Designing a nanobody against a helix-turn-helix regulator

The target, a helix-turn-helix transcriptional regulator from Bacillota: MTASHRVGRILRRYRLEHHLSQEAMADLCEISTRHYCDLENGCTNPKLDTVERVFDALHLSFCLLDRPDFHWTEEEI

The starting nanobody: QVQLVESGGGSVQAGGSLRLSCAASGSIDYNYLPGWYRQAPGKQRELVAAITYRGRTHYADFVKGRFTISRDNAKNTVYLQMNSLKPEDTAVYYCKATKSSRDGSPPAEDYWGQGTQVTVSS

Co-folded model of the target and the binder:
């Protein structure tokens, strides 16, 4: 799994755990909804500064990217 | 564990204002995403607004600039200022704080208040 896809999965997990729409996540991350959707889906290769800013906005740790066995905590689908 | 207590609900005529408060028994720090939800009888609970520790906000579309969420971190309290109230805003309003699973463990936990009734008459 690429780093871009790991970023997307982490963001999706956060969103589902907090019962948020993609629009809500975009607001909280201070980016456009289109940009957020691209990040969540892994459709872009984002700059590291972008990932850092988004994770900081949500208080997510970069250590999540270093967890190769990262799992969803619920039946997200 | 955090306990949340809402206050400030009541009855008001359309066009009026109310300010809801949600007092937390413990610190609602960086690890929490507090917000306000509402549920009218026979309808699904819906998000009204959310606010991060640093004050980033999200509002549902039906708010249309009428409501403002804010927080006072020193008092562990989250507020919802509701202006230009309409009869369709009538609902029980709940405060929620979701603790983030920042490092992937443990799973996120939801903490809910008991709710406060808001009634807007025409």
């Amino acid at each position: 799994m690429t780093a871009s896809h790991r970023v997307g999965r982490i963001l999706r997990r956060y969103r589902l755990e907090h019962h948020l729409s993609q629009e809500a996540m975009a607001d909280l991350c201070e980016i456009s909804t289109r940009h957020y959707c691209d990040l969540e889906n892994g459709c872009t290769n984002p700059k590291l500064d972008t990932v850092e800013r988004v994770f900081d906005a949500l208080h997510l740790s970069f250590c999540l990217l270093d967890r190769p066995d990262f799992h969803w905590t619920e039946e997200e689908i | 564990q955090v306990q949340l207590v809402e206050s400030g609900g009541g009855s008001v005529q359309a066009g009026g204002s109310l300010r809801l408060s949600c007092a937390a028994s413990g610190s609602i720090d960086y690890n929490y995403l507090p917000g306000w939800y509402r549920q009218a009888p026979g309808k699904q609970r819906e998000l009204v607004a959310a606010i991060t520790y640093r004050g980033r906000t999200h509002y549902a579309d039906f708010v249309k600039g009428r409501f403002t969420i804010s927080r006072d971190n020193a008092k562990n309290t989250v507020y919802l200022q509701m202006n230009s109230l309409k009869p369709e805003d009538t609902a029980v309003y709940y405060c929620k704080a979701t603790k983030s699973s920042r490092d992937g463990s443990p799973p996120a936990e939801d903490y809910w208040g008991q709710g406060t009734q808001v009634t807007v008459s025409s």

The site is mostly helical. It includes the target's I10, R13, Y14, E17, H18, L28 and D56, together with loop residues such as H19, L20, E30, H59 and L60. Numbering runs sequentially along each chain and follows no antibody scheme. All structures and changes in binding here are computed, not measured. Each round makes replacements in the template, the best design so far, and is judged against it.

Round 1. L33I+G104A is predicted to weaken binding. In the template, CDR1 residue L33 rests against the target's H18, L20 and L28, while G104 in CDR3 grazes target R13 and L64. Isoleucine branches closer to the backbone and alanine restricts a loop, but the variant has no reliable pose with which to test either explanation.

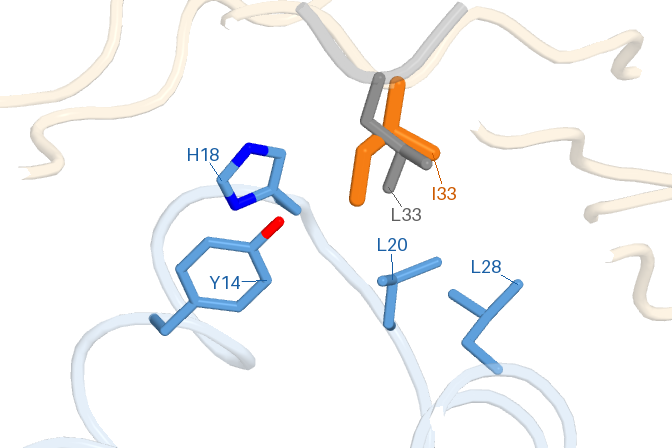
L33I beside target Y14, H18, L20 and L28, with the old side chain gray, the new one orange and target residues blue. In every panel, a dashed line is a polar contact in that particular model; the discussion ignores those that don't recur across predictions.

Round 2. Y30Q+R56L probably makes a worse binder, by prediction. Y30 in CDR1 leans on target H59. R56 in CDR2 lies along target L28, E30 and A57 and forms a salt bridge with E30. The variant gives up an aromatic ring and a charge together, and the model cannot place it confidently.

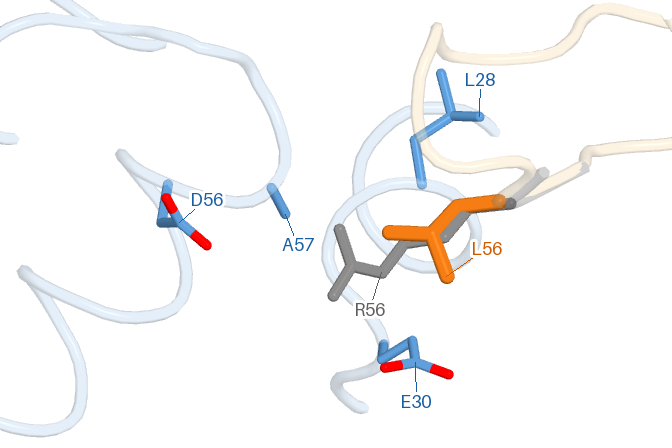
R56L with target L28, E30, D56 and A57.

Round 3. The Y30K+R56Y variant's predicted grip is looser than the template's. The same contacts with target H59 and E30 are at stake, now with a flexible cation at binder position 30 and a bulky ring at 56. The pose is again uncertain, so the cause stays open.

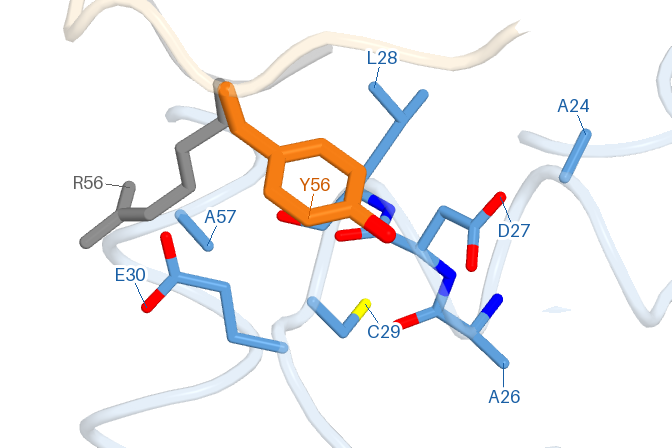
R56Y laid onto the template's pose, near target L28, E30 and A57.

Round 4. T52Y+S105Y may render the binder less potent in the model. T52 in CDR2 only brushes target L28 and A57, and S105 in CDR3 has no lasting contact. No dependable pose emerges, so crowding by the new rings is only a guess.

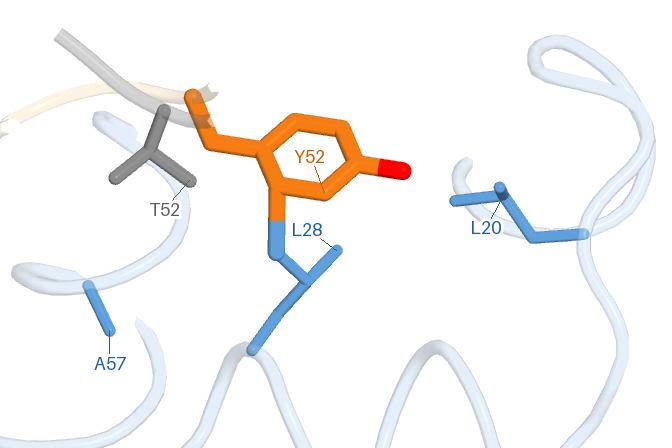
T52Y with target L20, L28 and A57.

Round 5. R102F+D103E is predicted to be a better binder and becomes the template. In CDR3, R102 hydrogen-bonded to the backbone of target H59 and touched L60. F102 instead nestles among target I10, R13, Y14, L60 and L64, while E103 loses the backbone hydrogen bond that D103 made to target R67. Burying a ring in this largely nonpolar pocket is the likely gain, although the replacements are not tested separately.

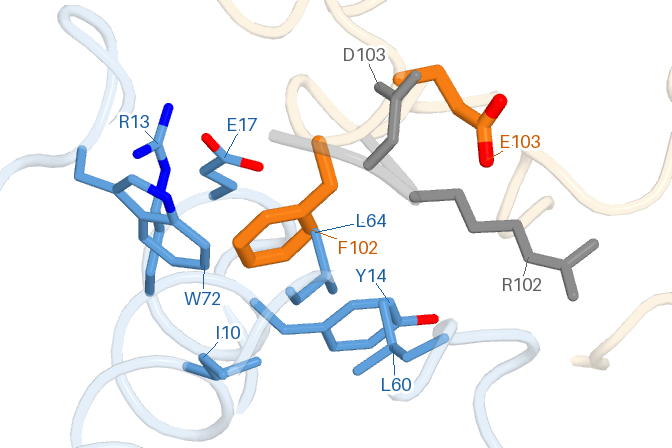
R102F+D103E with target I10, R13, Y14, L60 and L64.

Round 6. With L33N+R54K, the modelled grip loosens. N33 hydrogen-bonds to target Y14 and still touches H18, but leaves L20 and L28. In CDR2, K54 keeps arginine's salt bridge to target D56 and its contact with H59. This points toward lost nonpolar packing at binder position 33.

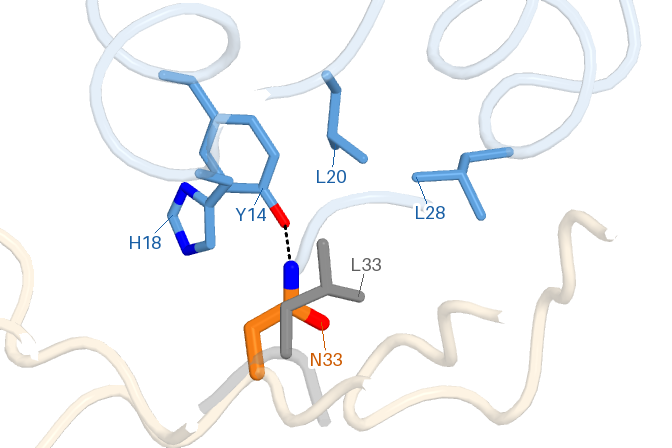
L33N with target Y14, H18, L20 and L28.

Round 7. T52S+F102Y is expected to reduce binding. Y102 occupies the same pocket and adds a hydrogen bond to the backbone of target I10, but binder Y53 and R54 come away from target H59. Either burying a hydroxyl or removing threonine's methyl group at binder position 52 could outweigh the new bond.

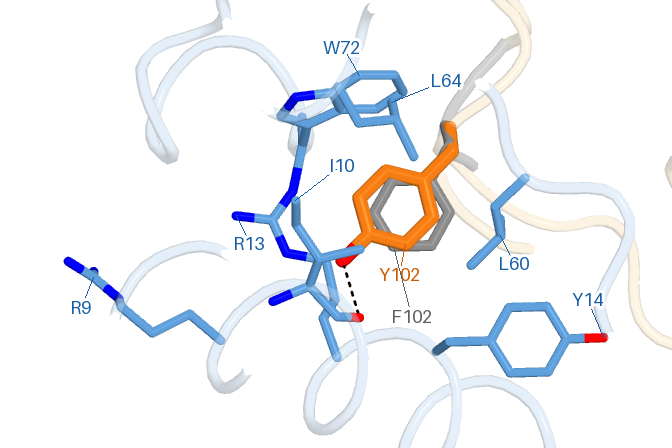
F102Y with target I10, R13, Y14, L60 and L64.

Round 8. L33N+R54H comes out as a probably worse binder in the prediction. N33 again bonds to target Y14, this time losing all of leucine's packing. H54 trades the salt bridge with target D56 for a hydrogen bond to H59. Both asparagine variants lose ground, suggesting that a polar bond is poor compensation for covering the target's leucines.

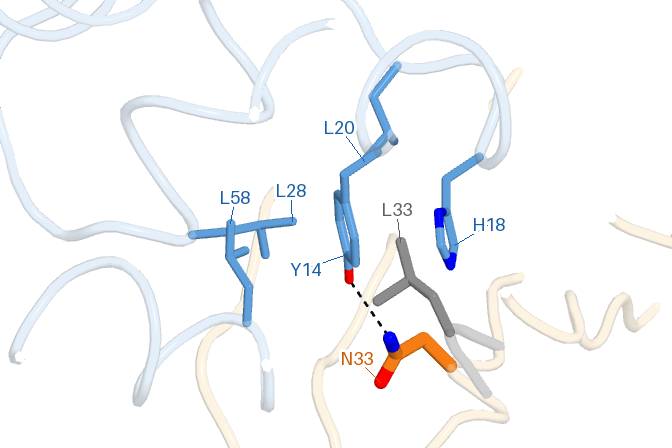
L33N with target Y14, H18, L20 and L28.

Round 9. The Y30M+S101N variant holds the target less tightly in the model. M30 has no steady contact with target H59. In CDR3, S101 used its hydroxyl to bond to target R13 and E17, whereas N101 reaches them only through its backbone. A new salt bridge from binder E103 to target R67 apparently does not cover these losses.

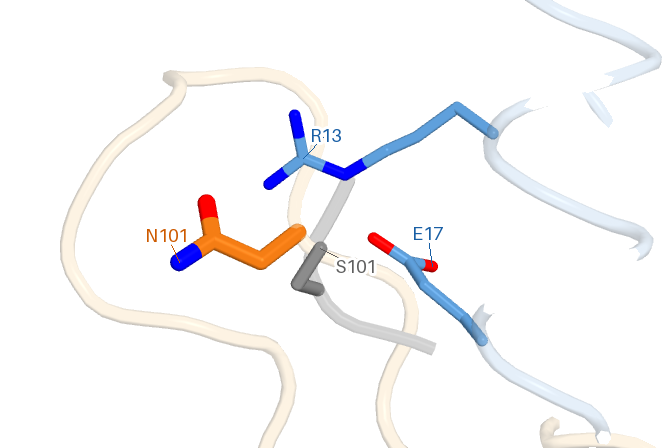
S101N with target R13 and E17.

Round 10. L33H+F102A is predicted to make binding far weaker. Alanine removes the ring from the pocket around target Y14 and L60, and histidine brings polarity to the patch at target L20 and L28. Two nonpolar contacts are probably compromised at once, though no trustworthy pose confirms it.

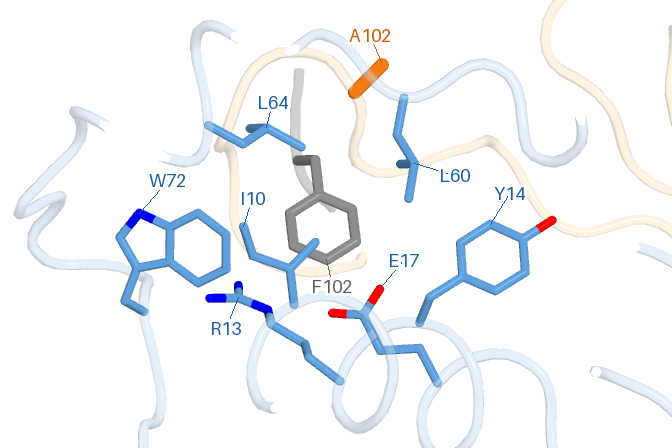
F102A laid onto the template's pose, near target I10, Y14, L60 and L64.

Round 11. F102E+D110Y gives a much worse predicted binder. D110 in CDR3 had hydrogen-bonded to target H19, and F102 had filled the pocket. The variant's placement is uncertain, but a carboxylate would be costly to bury among the target's I10, L60 and L64.

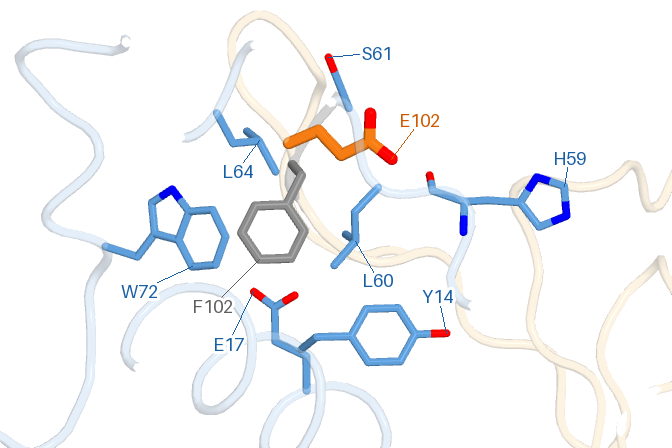
F102E with target Y14, E17, L60 and L64.

Round 12. The computed grip of Y30F+D110N is looser. F30 fails to keep tyrosine's contact with target H59, and N110 only skims target H19, where aspartate made a hydrogen bond. Both replacements look conservative, yet each gives up a contact with a target histidine.

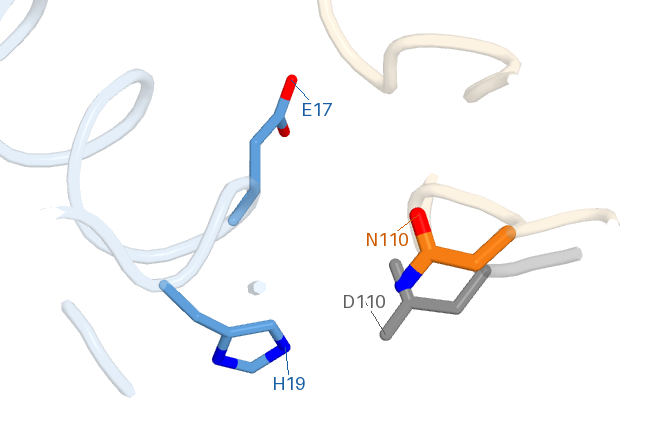
D110N with target E17 and H19.

Round 13. L33F+Y53F may lower potency, according to the model. F33 still meets target H18, L20 and L28, and F53 in CDR2 still meets target H59. Binder T52 gains contacts, while R56 loses a hydrogen bond to the backbone of target L28. These shifts do not clearly explain the result.

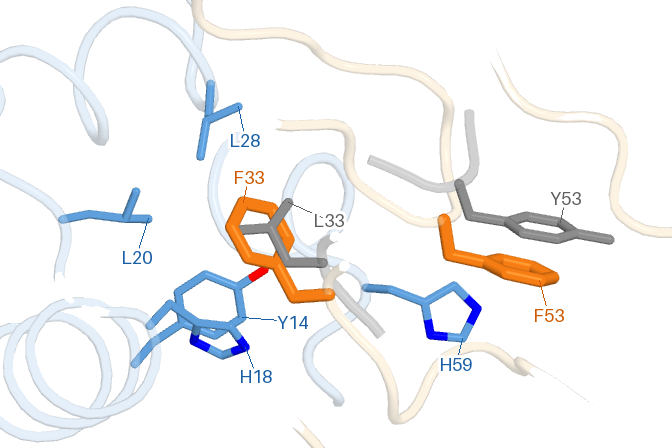
L33F+Y53F with target H18, L20, L28 and H59.

Round 14. R54M+S100N is predicted to be the better binder and is carried forward. M54 keeps the contact with target H59 without the salt bridge to D56, so that bridge appears dispensable. In CDR3, S100 hardly reached target E17 and H18, whereas N100 presses against both and hydrogen-bonds to H18. Binder T98 also gains bonds to H18, so a closer fit there may contribute.

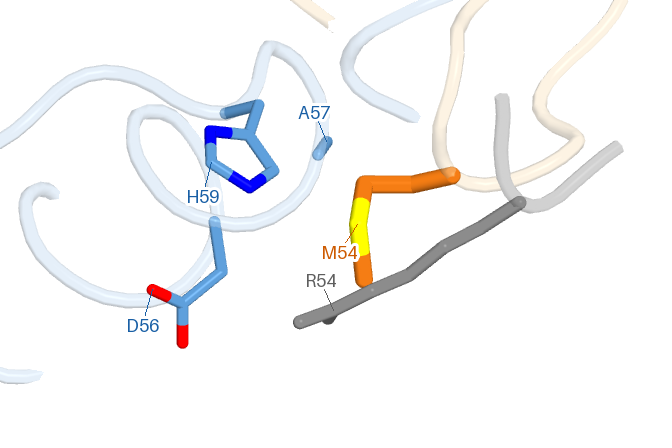
R54M with target D56, A57 and H59.

Round 15. The N100M+S101R variant's predicted grip is far looser. It discards two small polar side chains that bonded to target R13, E17 and H18. Longer ones may not fit, and arginine could repel target R13, but the pose is too uncertain to tell.

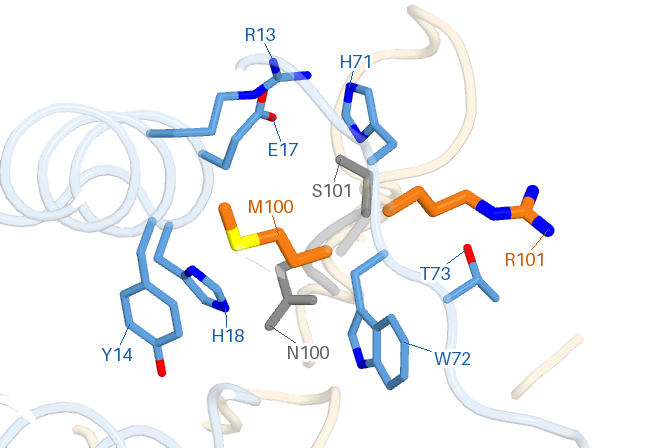
N100M+S101R with target R13, Y14, E17 and H18.

Round 16. Y30S+D110H is expected to strengthen binding and becomes the template. S30 adds a hydrogen bond to target H59 while staying in contact with it. H110 lies against target H19 without aspartate's hydrogen bond. Elsewhere in CDR3, P106 reaches target E76 and I77 and the S101 backbone bonds to target R13, while T98 and N100 lose their bonds to target H18. The benefit may come from either replacement or from the loop resettling.

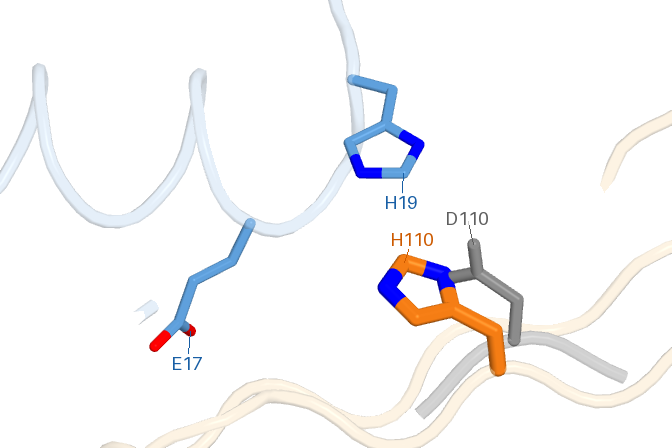
D110H with target E17 and H19.

Round 17. T98S+F102G makes a far worse binder in the prediction. S98 in CDR3 keeps threonine's contact with target H18 and adds a hydrogen bond. G102, however, merely grazes target L64, and binder P106 leaves target E76 and I77. The vacated pocket is the likeliest cause.

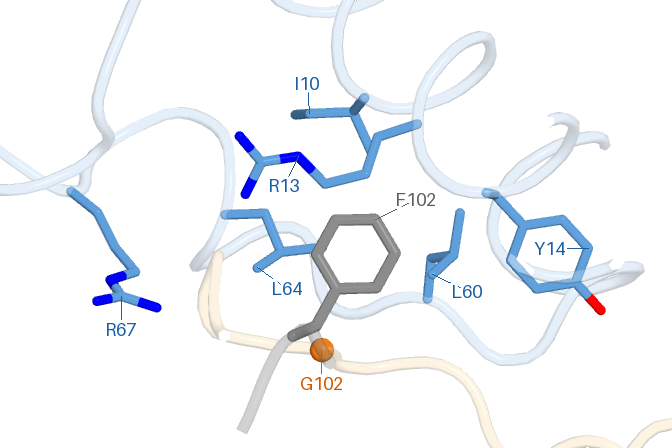
F102G with target I10, R13, Y14, L60 and L64.

Round 18. R56N+T98S tightens the predicted grip and is kept. N56 gives up the salt bridge to target E30 but stays against L28 and E30 and hydrogen-bonds to the L28 backbone. S98 again bonds to target H18, binder N100 settles against H18, and binder H110 bonds to the backbone of target E17. Short polar side chains seem to suit these spots. Since T98S appears here too, the loss in round 17 is more plausibly due to F102G.

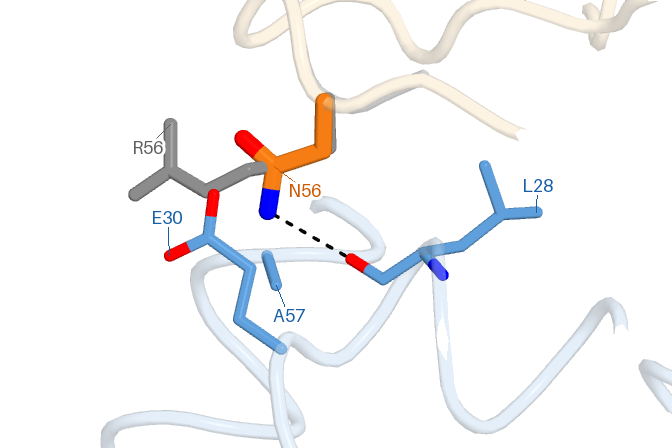
R56N with target L28, E30 and A57.

Round 19. S98G+S101T is predicted to leave the binder much less potent. G98 loses the hydrogen bond and most of the contact with target H18. T101 retains only a backbone bond to target E17, where serine bonded to both R13 and E17. Threonine still has a hydroxyl, but its extra methyl may keep that group from lining up.

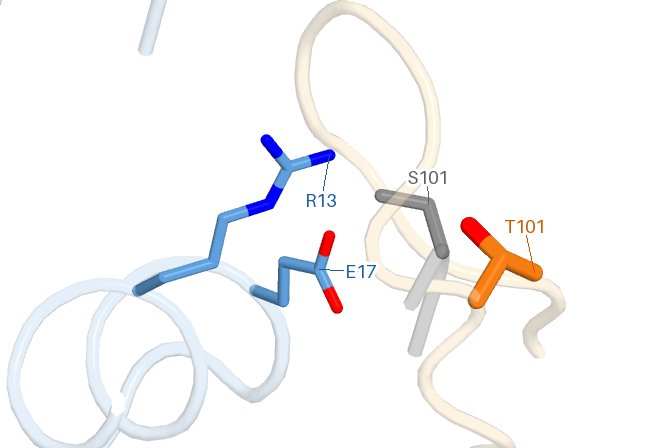
S101T with target R13 and E17.

The best design is the template from round 18, carrying Y30S+R54M+R56N+T98S+S100N+R102F+D103E+D110H. It has a confidently modelled interface and is predicted to bind far better than the starting nanobody.

Its sequence: QVQLVESGGGSVQAGGSLRLSCAASGSIDSNYLPGWYRQAPGKQRELVAAITYMGNTHYADFVKGRFTISRDNAKNTVYLQMNSLKPEDTAVYYCKASKNSFEGSPPAEHYWGQGTQVTVSS

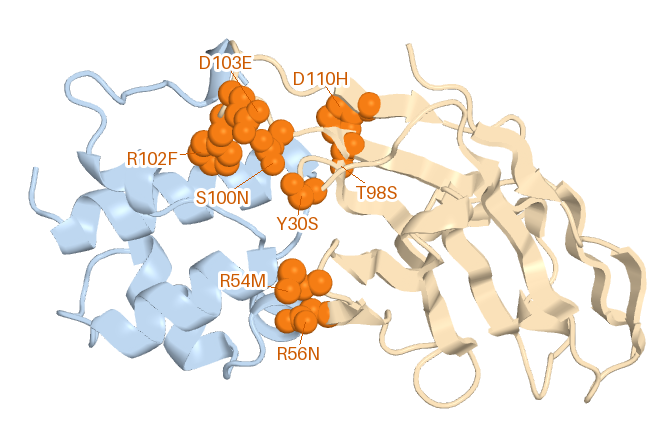
The final complex, with the target pale blue, the binder pale orange and side chains that differ from the start shown as orange spheres.

The predictions favor two nonpolar anchors on the binder: phenylalanine at 102, in the pocket formed by target I10, R13, Y14, L60 and L64, and leucine at 33, against target H18, L20 and L28. Around them they favor small polar side chains, with S101 bonding to target R13 and E17, S98 and N100 at target H18, S30 at target H59 and N56 at the target L28 backbone. Binder Y53 and M54 cover target H59, H110 lies on target H19, and the untested H58 bonds to target D27. Salt bridges to target D56 and E30 appear optional.

The predictions argue against emptying or charging the pocket at binder position 102, making 33 polar, or enlarging 101. Because every round pairs two replacements, these preferences for individual positions remain inferences.